Minibinder edits against histidinol-phosphatase

The target was histidinol-phosphatase from Eubacteriales.

Target sequence: MKQGMADYHLHTTVSPDGMNTMEELCDAALEKGLEELAFTDHFEIYTPGFQGSKYSPLGKFTIPYLKQYRERFEQCQKEYGEKITLKSGIELGQPHLDPAFSQEVLRVMDFDFVLGSMHKVDDIDFSERDYTCEQNEALCRMNLENLYRLADEGDFDCLAHLDLIKRYAARQGQRVSLLDYPAELEVILKRLIERGKGIEINTSGVRQGMGEPIPAFEILSLYRKLGGEILTIGSDAHKAADLGADFDIACQMAKEAGFSALARYVRRRVSFCDL

Starting binder sequence: SKEEVKENLEKLKELPEEDRKKMEEIMKELKEEYKAGKFKDFDQLKKSFLEKHDDKFGEDYKDGQKKLLADLLNYLEENKKEGDLESFFDLFDN

This is the structural model for those sequences.
């Protein structure tokens, strides 16, 4: 792994499924030579009035949960802030579904970096959907419509793992690719650029059998071709062992797409570090 | 809430037989480790559950199921007088 990298997508024990404390992740980052971490624990937004289902339970995403994140981050910053650069972040799922509540969430603290993401369509998690020849096109179109709304009105800095749906379809033996919808992708990417939003290279695709980081190279290349300049790299680590994983691959992917710098954030303001 | 947790638990009992057997094995192993005193705190217990789930199902499979059960563990820890970990370990026995 190249020294001096930043990991802008990772999960701590604050998240339901994170395995390591912020402090354990700081120790792992220092050992691996990472310069900077953004702690981007989960926060999922649902359609107002949604009460959960067997296919999409609500989880514990509330203001008190986020205040626990804030307290943990402040403590970790006191202990490790002189040793490694730490950024307060959040992976904010589906913020376009409830803009008012999303704003309440983002006011809990002065976040440095906000990932916008899609983990659900119609409040059902991608991991819980059935992927079939009859349903796949409709799912892709709903995903693309929601991605556009997110790009058009969502309050976030970078769009996470844009074509994530492909991972869960593949687990059911189905090929689903948003690349089959190039006009829709172009409109989404143009809207992100118009609003000053970046995209993420998410290295989990390498270790999870997708053959490359997420999104697909063709999507990353299109974003750059359309004039997009804002790019972050994240491991999506849920355990310390995955922190910073495959960043050499992600850096090469970024260079091949035509990027010369990666984005860093302080209080939602972007700056750039040379690749 | 307690009612939301109960409703979600009933939905998990409808798993395919193969998945149910995997969950029974996970819970048995977790219970044995817990009774043997292997976990110094709740974070270690939750980490062990997450690792065992990944081992039996794969890191990339059944993420919703994994997250739901992790949420249940967090709920039980926060509300100790309303439930206990024995309920979690025995979830798939009956």

All structures and binding effects described here were computed, not measured.

1. Bearing the edit of asparagine 8 to valine in helix 1, the binder was predicted to bind more strongly than the starting sequence. Asn8 had only grazed target Ser53, whereas Val8 rested against target Leu58, probably a better match for a nonpolar side chain. Binder Tyr75 also reached that leucine, although binder Glu78 lost its salt bridge to target Lys60. This became the working design.

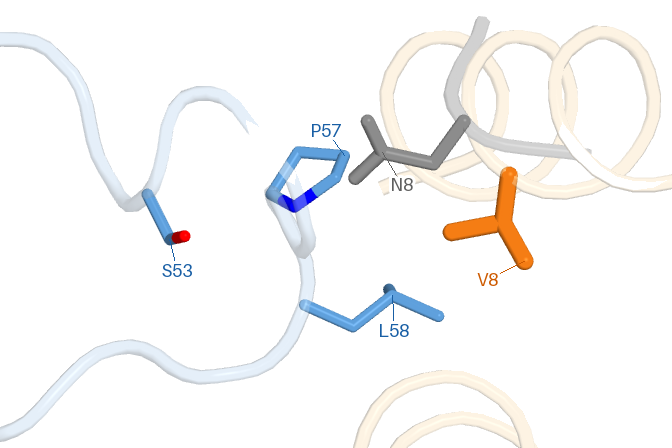
Asparagine 8 (gray) to valine (orange), with target Ser53, Pro57 and Leu58 in blue. Each close-up shows one of several predicted models, with close polar atoms joined by dashes; the text follows the consensus of the predictions, so the two can differ.

2. Leucine 12 to isoleucine in helix 1 was paired with aspartate 60 to glycine in the loop before helix 4. Next to the working design, the variant was predicted to bind better. Position 12 made no lasting target contact either way. Gly60 gave up a salt bridge to target Arg171, while binder Glu59 gained hydrogen bonds to target Arg171 and Gln208. Glycine may have let the loop resettle, but neither edit was tested alone. Both were kept.

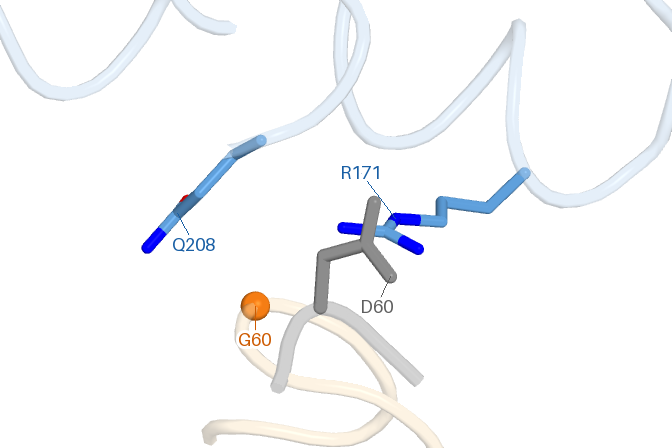
Aspartate 60 to glycine, with target Arg171 and Gln208.

3. Alanine 70 to glutamine, in helix 4, was assessed for binding, which was computed to be far weaker than the working design's. Ala70 had lightly brushed target Pro16, and the variant could not be placed reliably on the target. A longer polar side chain may have been hard to accommodate beside the proline ring. Alanine stayed.

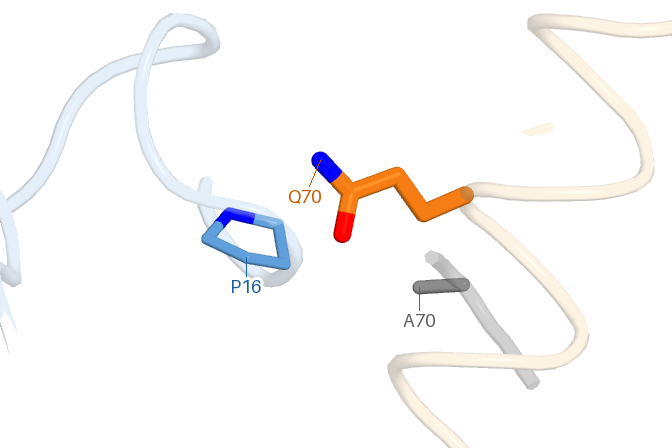
Alanine 70 to glutamine, with target Pro16.

4. This round combined glutamate 4 to proline, glutamate 51 to leucine and glutamate 59 to methionine. Against the working design, the variant lost heavily on predicted affinity, and no dependable binding arrangement emerged. Binder Glu4 had touched target Leu58, binder Glu51 had touched target Met19, and binder Glu59 had formed a salt bridge with target Arg207. Proline could have disturbed helix 1, and methionine could not preserve the charge pairing. The edits were discarded.

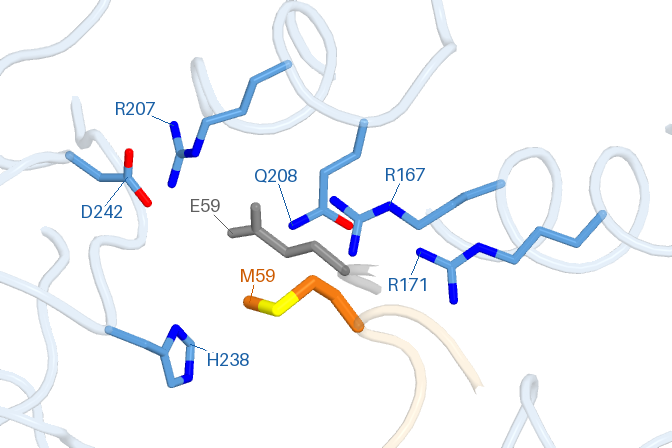
Glutamate 59 to methionine, with target residues including Arg171, Arg207 and Gln208.

5. In helix 4 of the working design, glutamine 65 to lysine, leucine 72 to glutamine and asparagine 74 to alanine together seemed unfavorable to modelled binding. The binder shifted on the target. Position 65 lost a backbone hydrogen bond to target Glu128, and position 72 no longer lay against target Leu58. A new salt bridge from binder Asp71 to target Lys54 apparently did not compensate. None of the edits was kept.

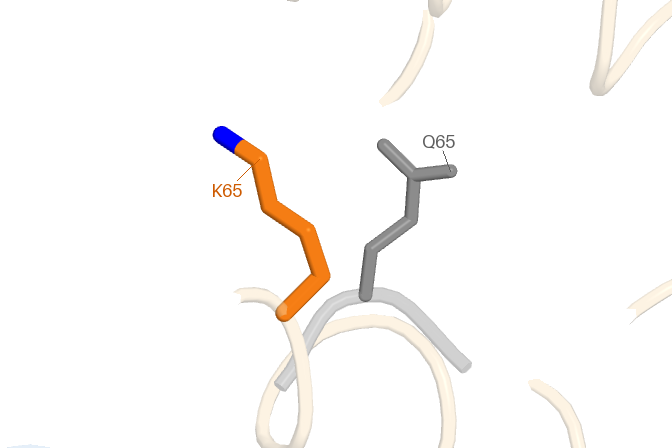
Glutamine 65 to lysine, with the old binder superimposed on the new pose.

6. With leucine 15 to phenylalanine, alanine 70 to glycine, leucine 73 to isoleucine and glutamate 78 to methionine, predicted binding came out stronger than for the working design. Phe15, in a loop, gained contact with target Tyr55. In helix 4, Met78 traded a salt bridge to target Lys60 for packing against target Pro64 and Tyr65, while Gly70 and Ile73 had little or no contact. Binder Asp43 also gained a salt bridge to target Arg72. Added nonpolar contact plausibly helped, though no single edit could be credited. All four were carried forward.

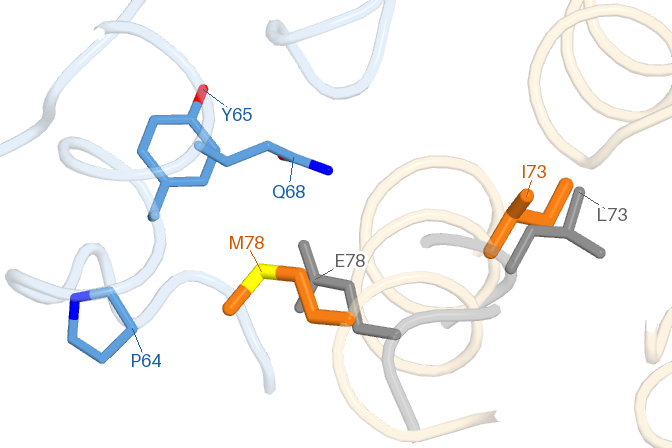
Glutamate 78 to methionine and leucine 73 to isoleucine, with target Pro64, Tyr65 and Gln68 and the old binder superimposed on the new pose.

7. Bearing leucine 50 to lysine in helix 3, the binder was predicted to bind far less strongly than the working design, and its placement became uncertain. Leu50 had nestled against target Asp17, Gly18 and Met19. Despite the nearby aspartate, this spot apparently suited a nonpolar side chain, perhaps because partly burying a charge was costly. Leucine was retained.

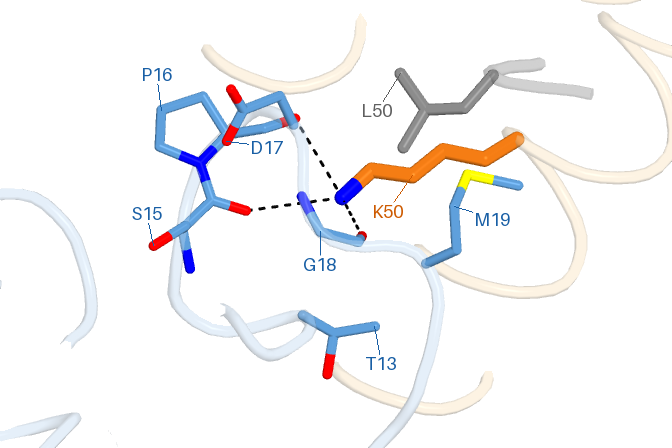
Leucine 50 to lysine, with target residues including Asp17, Gly18 and Met19.

8. The edits were phenylalanine 15 to leucine, lysine 67 to isoleucine and glycine 70 to tryptophan. Next to the working design, the variant was expected to bind worse. Leu15 still touched target Tyr55, Ile67 left target Asp17 for Pro16, Tyr55 and Ser56, and Trp70 reached target Val14, Pro16, Phe61 and Tyr65. However, the binder moved, separating its Asp71 from target Pro16 and its Glu59 from target Lys239. The added bulk may have won new contacts by displacing established ones. The variant was dropped.

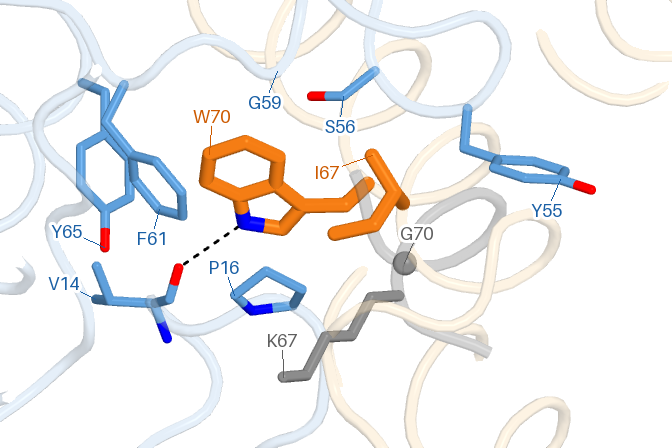
Glycine 70 to tryptophan and lysine 67 to isoleucine, with target residues including Pro16, Tyr55, Phe61 and Tyr65.

9. Lysine 46 to glutamate, aspartate 63 to glutamate and glutamine 65 to tyrosine were assessed together, and computed binding fell far below the working design's. No trustworthy complex was obtained. From helix 3, Lys46 had hydrogen-bonded to the backbone of target Thr13 and Ser15, a donor role that a carboxylate could not fill. The other edits risked contacts with target Arg171 and Tyr55, so the cause remained unresolved. All were rejected.

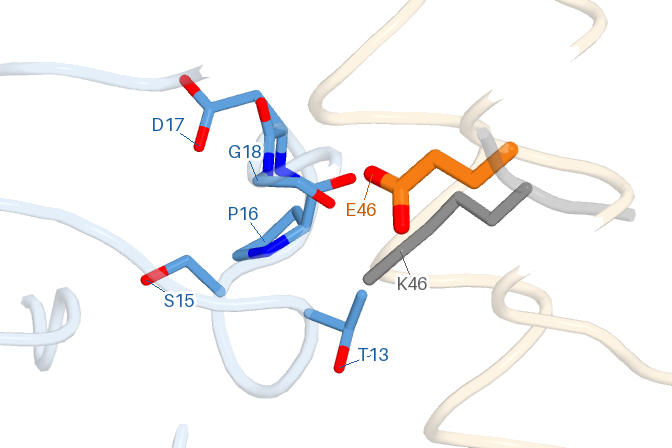
Lysine 46 to glutamate, overlaid on the earlier pose, with target residues including Thr13, Ser15 and Asp17.

10. This round tried lysine 11 to asparagine, phenylalanine 15 to aspartate and lysine 46 to tyrosine. Against the working design, the variant lost by a wide margin on predicted affinity and had no well-defined position on the target. Binder Lys11 had leaned on target Lys54 and Pro57, and binder Phe15 on target Tyr55. Shorter polar residues probably covered that surface poorly, and a rigid tyrosine may have missed the hydrogen bonds of binder Lys46. The working design stood.

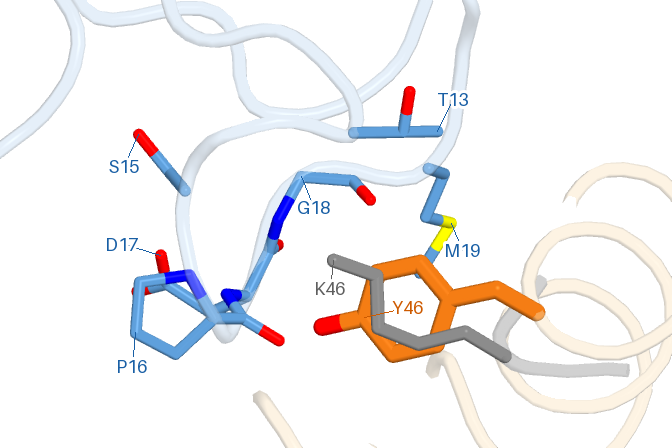
Lysine 46 to tyrosine, overlaid on the earlier pose, with target residues including Thr13, Ser15 and Pro16.

11. Placed together in the working design, glutamate 14 to lysine, leucine 68 to tryptophan, glycine 70 to glutamate and leucine 72 to phenylalanine appeared highly unfavorable to predicted binding. The complex could not be modelled with confidence. Binder Glu14 had made a backbone hydrogen bond to target Lys54, and the helix 4 leucines had met target Pro57 and Leu58. Larger rings may have crowded that loop, while Glu70 recalled the long polar side chain of round 3. Nothing was carried forward.

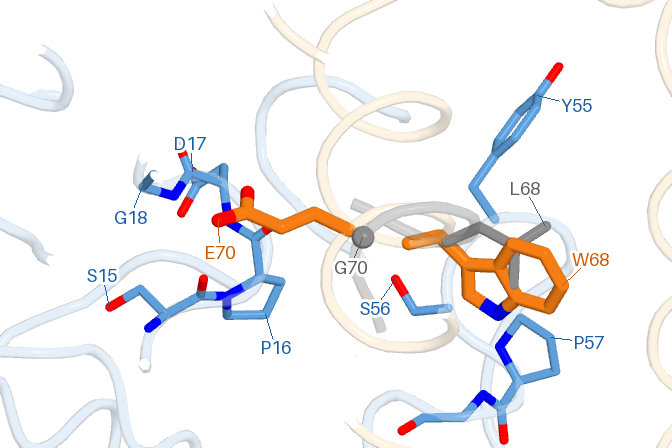
Leucine 68 to tryptophan and glycine 70 to glutamate, overlaid on the earlier pose, with target residues including Pro16, Asp17 and Pro57.

12. With glutamine 65 to valine, asparagine 74 to methionine and methionine 78 to isoleucine, all in helix 4, computed binding came out much weaker than for the working design. Val65 lost touch with target Tyr55, and Ile78 with target Pro64. Met74 exchanged a hydrogen bond to the backbone of target Val14 for contact with target Pro16 and Tyr65. Binder Lys67, Asp71 and Leu72 also lost contacts, suggesting that the helix sat less snugly. The edits were set aside.

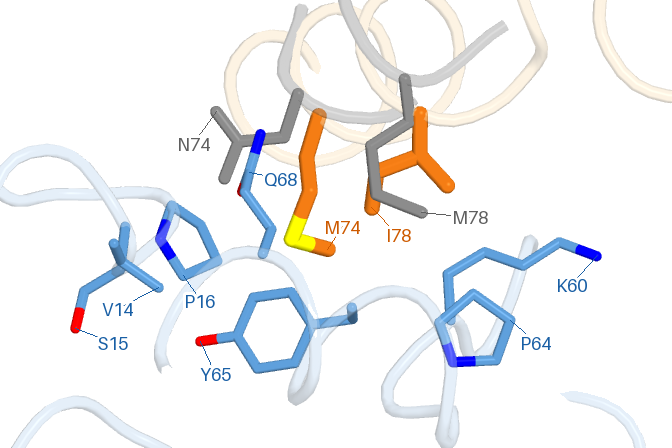
Asparagine 74 to methionine and methionine 78 to isoleucine, with target residues including Val14, Pro16, Pro64 and Tyr65.

13. Bearing histidine 53 to tyrosine in helix 3, leucine 69 to valine in helix 4 and lysine 81 to glutamate in a loop, the binder was predicted to bind more strongly than the working design. None of these positions consistently touched the target before or after. Binder Asp71 gained contact with target Gly59, and binder Met78 lost target Tyr65. The contacts did not explain the gain. All three edits were adopted.

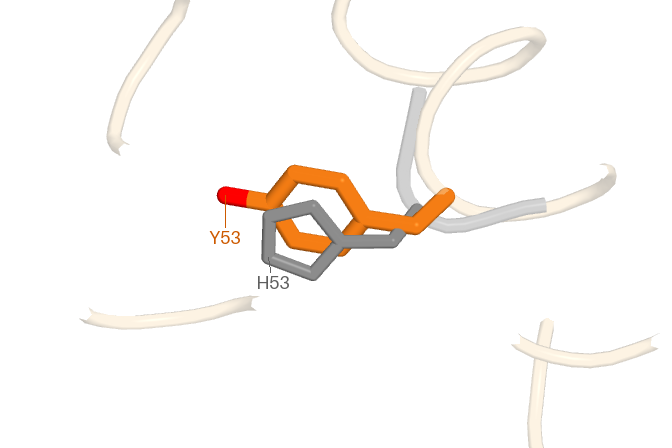
Histidine 53 to tyrosine, with no target residue near enough to draw.

14. Glutamate 59 to leucine was paired with aspartate 71 to valine. Next to the working design, the variant was modelled as binding far worse. Leu59 reached target Arg171 and Gln208 but gave up a salt bridge to target Lys239. In helix 4, Val71 kept target Pro16 but lost target Leu58, Gly59 and the hydrogen bond to Ser56. Binder Glu4 also let go of that loop. Losing the polar links may have loosened the interface, and neither edit was kept.

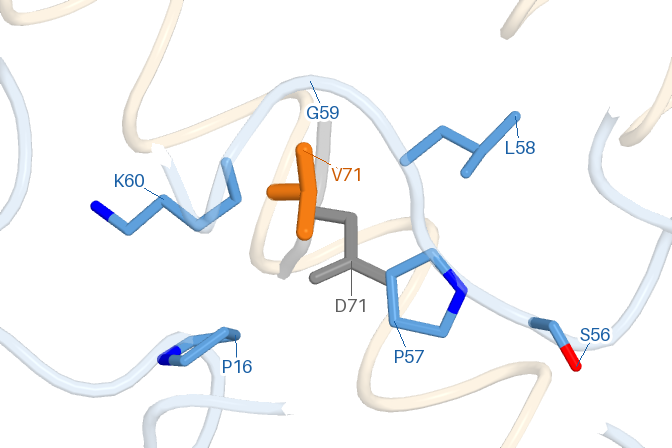
Aspartate 71 to valine, with target residues including Pro16, Ser56, Leu58 and Gly59.

15. When glutamate 4 to phenylalanine and lysine 46 to arginine were assessed, predicted binding was weaker than the working design's. Phe4 stayed against target Pro57 and Leu58 but could not form a salt bridge with target Lys60. Arg46 kept the hydrogen bond to target Thr13, lost the one to Ser15, and lay near the similarly charged target Arg72. Preserving positive charge thus did not preserve lysine's contacts, though either edit could have caused the decline. Both were discarded.

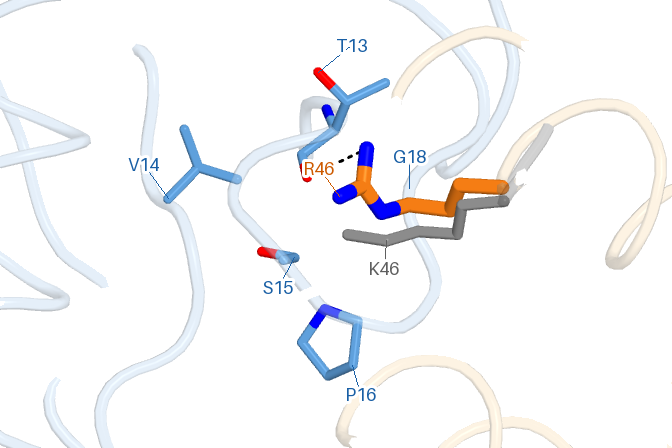
Lysine 46 to arginine, with target residues including Thr13, Ser15 and Pro16.

16. This round combined serine 1 to tryptophan, lysine 11 to glutamate, aspartate 43 to glutamine and aspartate 54 to leucine. Against the working design, the variant lost on predicted affinity. Trp1 and Leu54 had little or no target contact. Glu11 gained a hydrogen bond to the backbone of target Tyr55, but Gln43 in helix 3 lost the salt bridge to target Arg72, and binder Glu4 lost its own to target Lys60. These losses may have outweighed the gains, including a bridge from binder Glu59 to target Arg207. The edits were not retained.

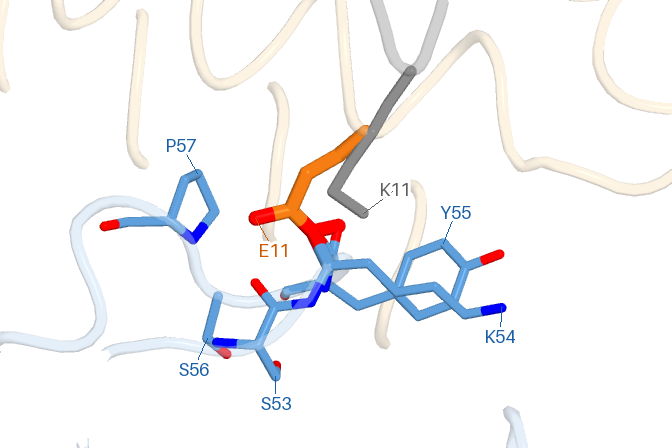
Lysine 11 to glutamate, with target residues including Lys54, Tyr55 and Pro57.

The best design overall came from round 13 and carried the edits of rounds 1, 2, 6 and 13. It was predicted to bind far better than the start, with a confidently modelled interface.

Final binder sequence: SKEEVKEVLEKIKEFPEEDRKKMEEIMKELKEEYKAGKFKDFDQLKKSFLEKYDDKFGEGYKDGQKKLVGDLINYLEMNKEEGDLESFFDLFDN

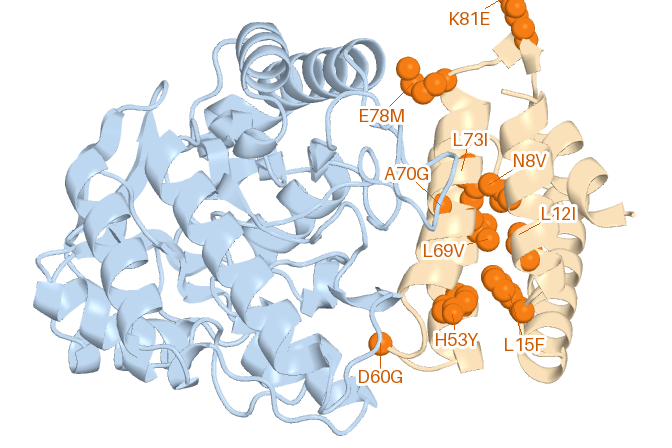
The whole final complex, with the target pale blue, the binder pale orange and side chains that differ from the start as orange spheres.

Along the target loop from Thr13 to Met19, the predictions favored a nonpolar leucine at binder position 50, with binder Lys46 and Asn74 donating hydrogen bonds to the target backbone. Along the target loop from Ser56 to Lys60, they favored nonpolar packing from binder Val8, Leu68, Leu72 and Tyr75, a hydrogen bond from binder Asp71 and a salt bridge from binder Glu4. Acidic binder residues at 43, 59 and 63 paired with target Arg72, Lys239 and Arg171, respectively, and binder Met78 covered target Pro64. Small side chains appeared to suit binder positions 60 and 70.

The clearest things to avoid, by prediction, were lysine at binder position 50 and glutamine at 70, each tested alone. Combined edits argued more tentatively against replacing binder Lys46 or Gln65, crowding helix 4 with large rings, or exchanging the binder's polar contacts at 4, 59, 71 and 74 for nonpolar ones.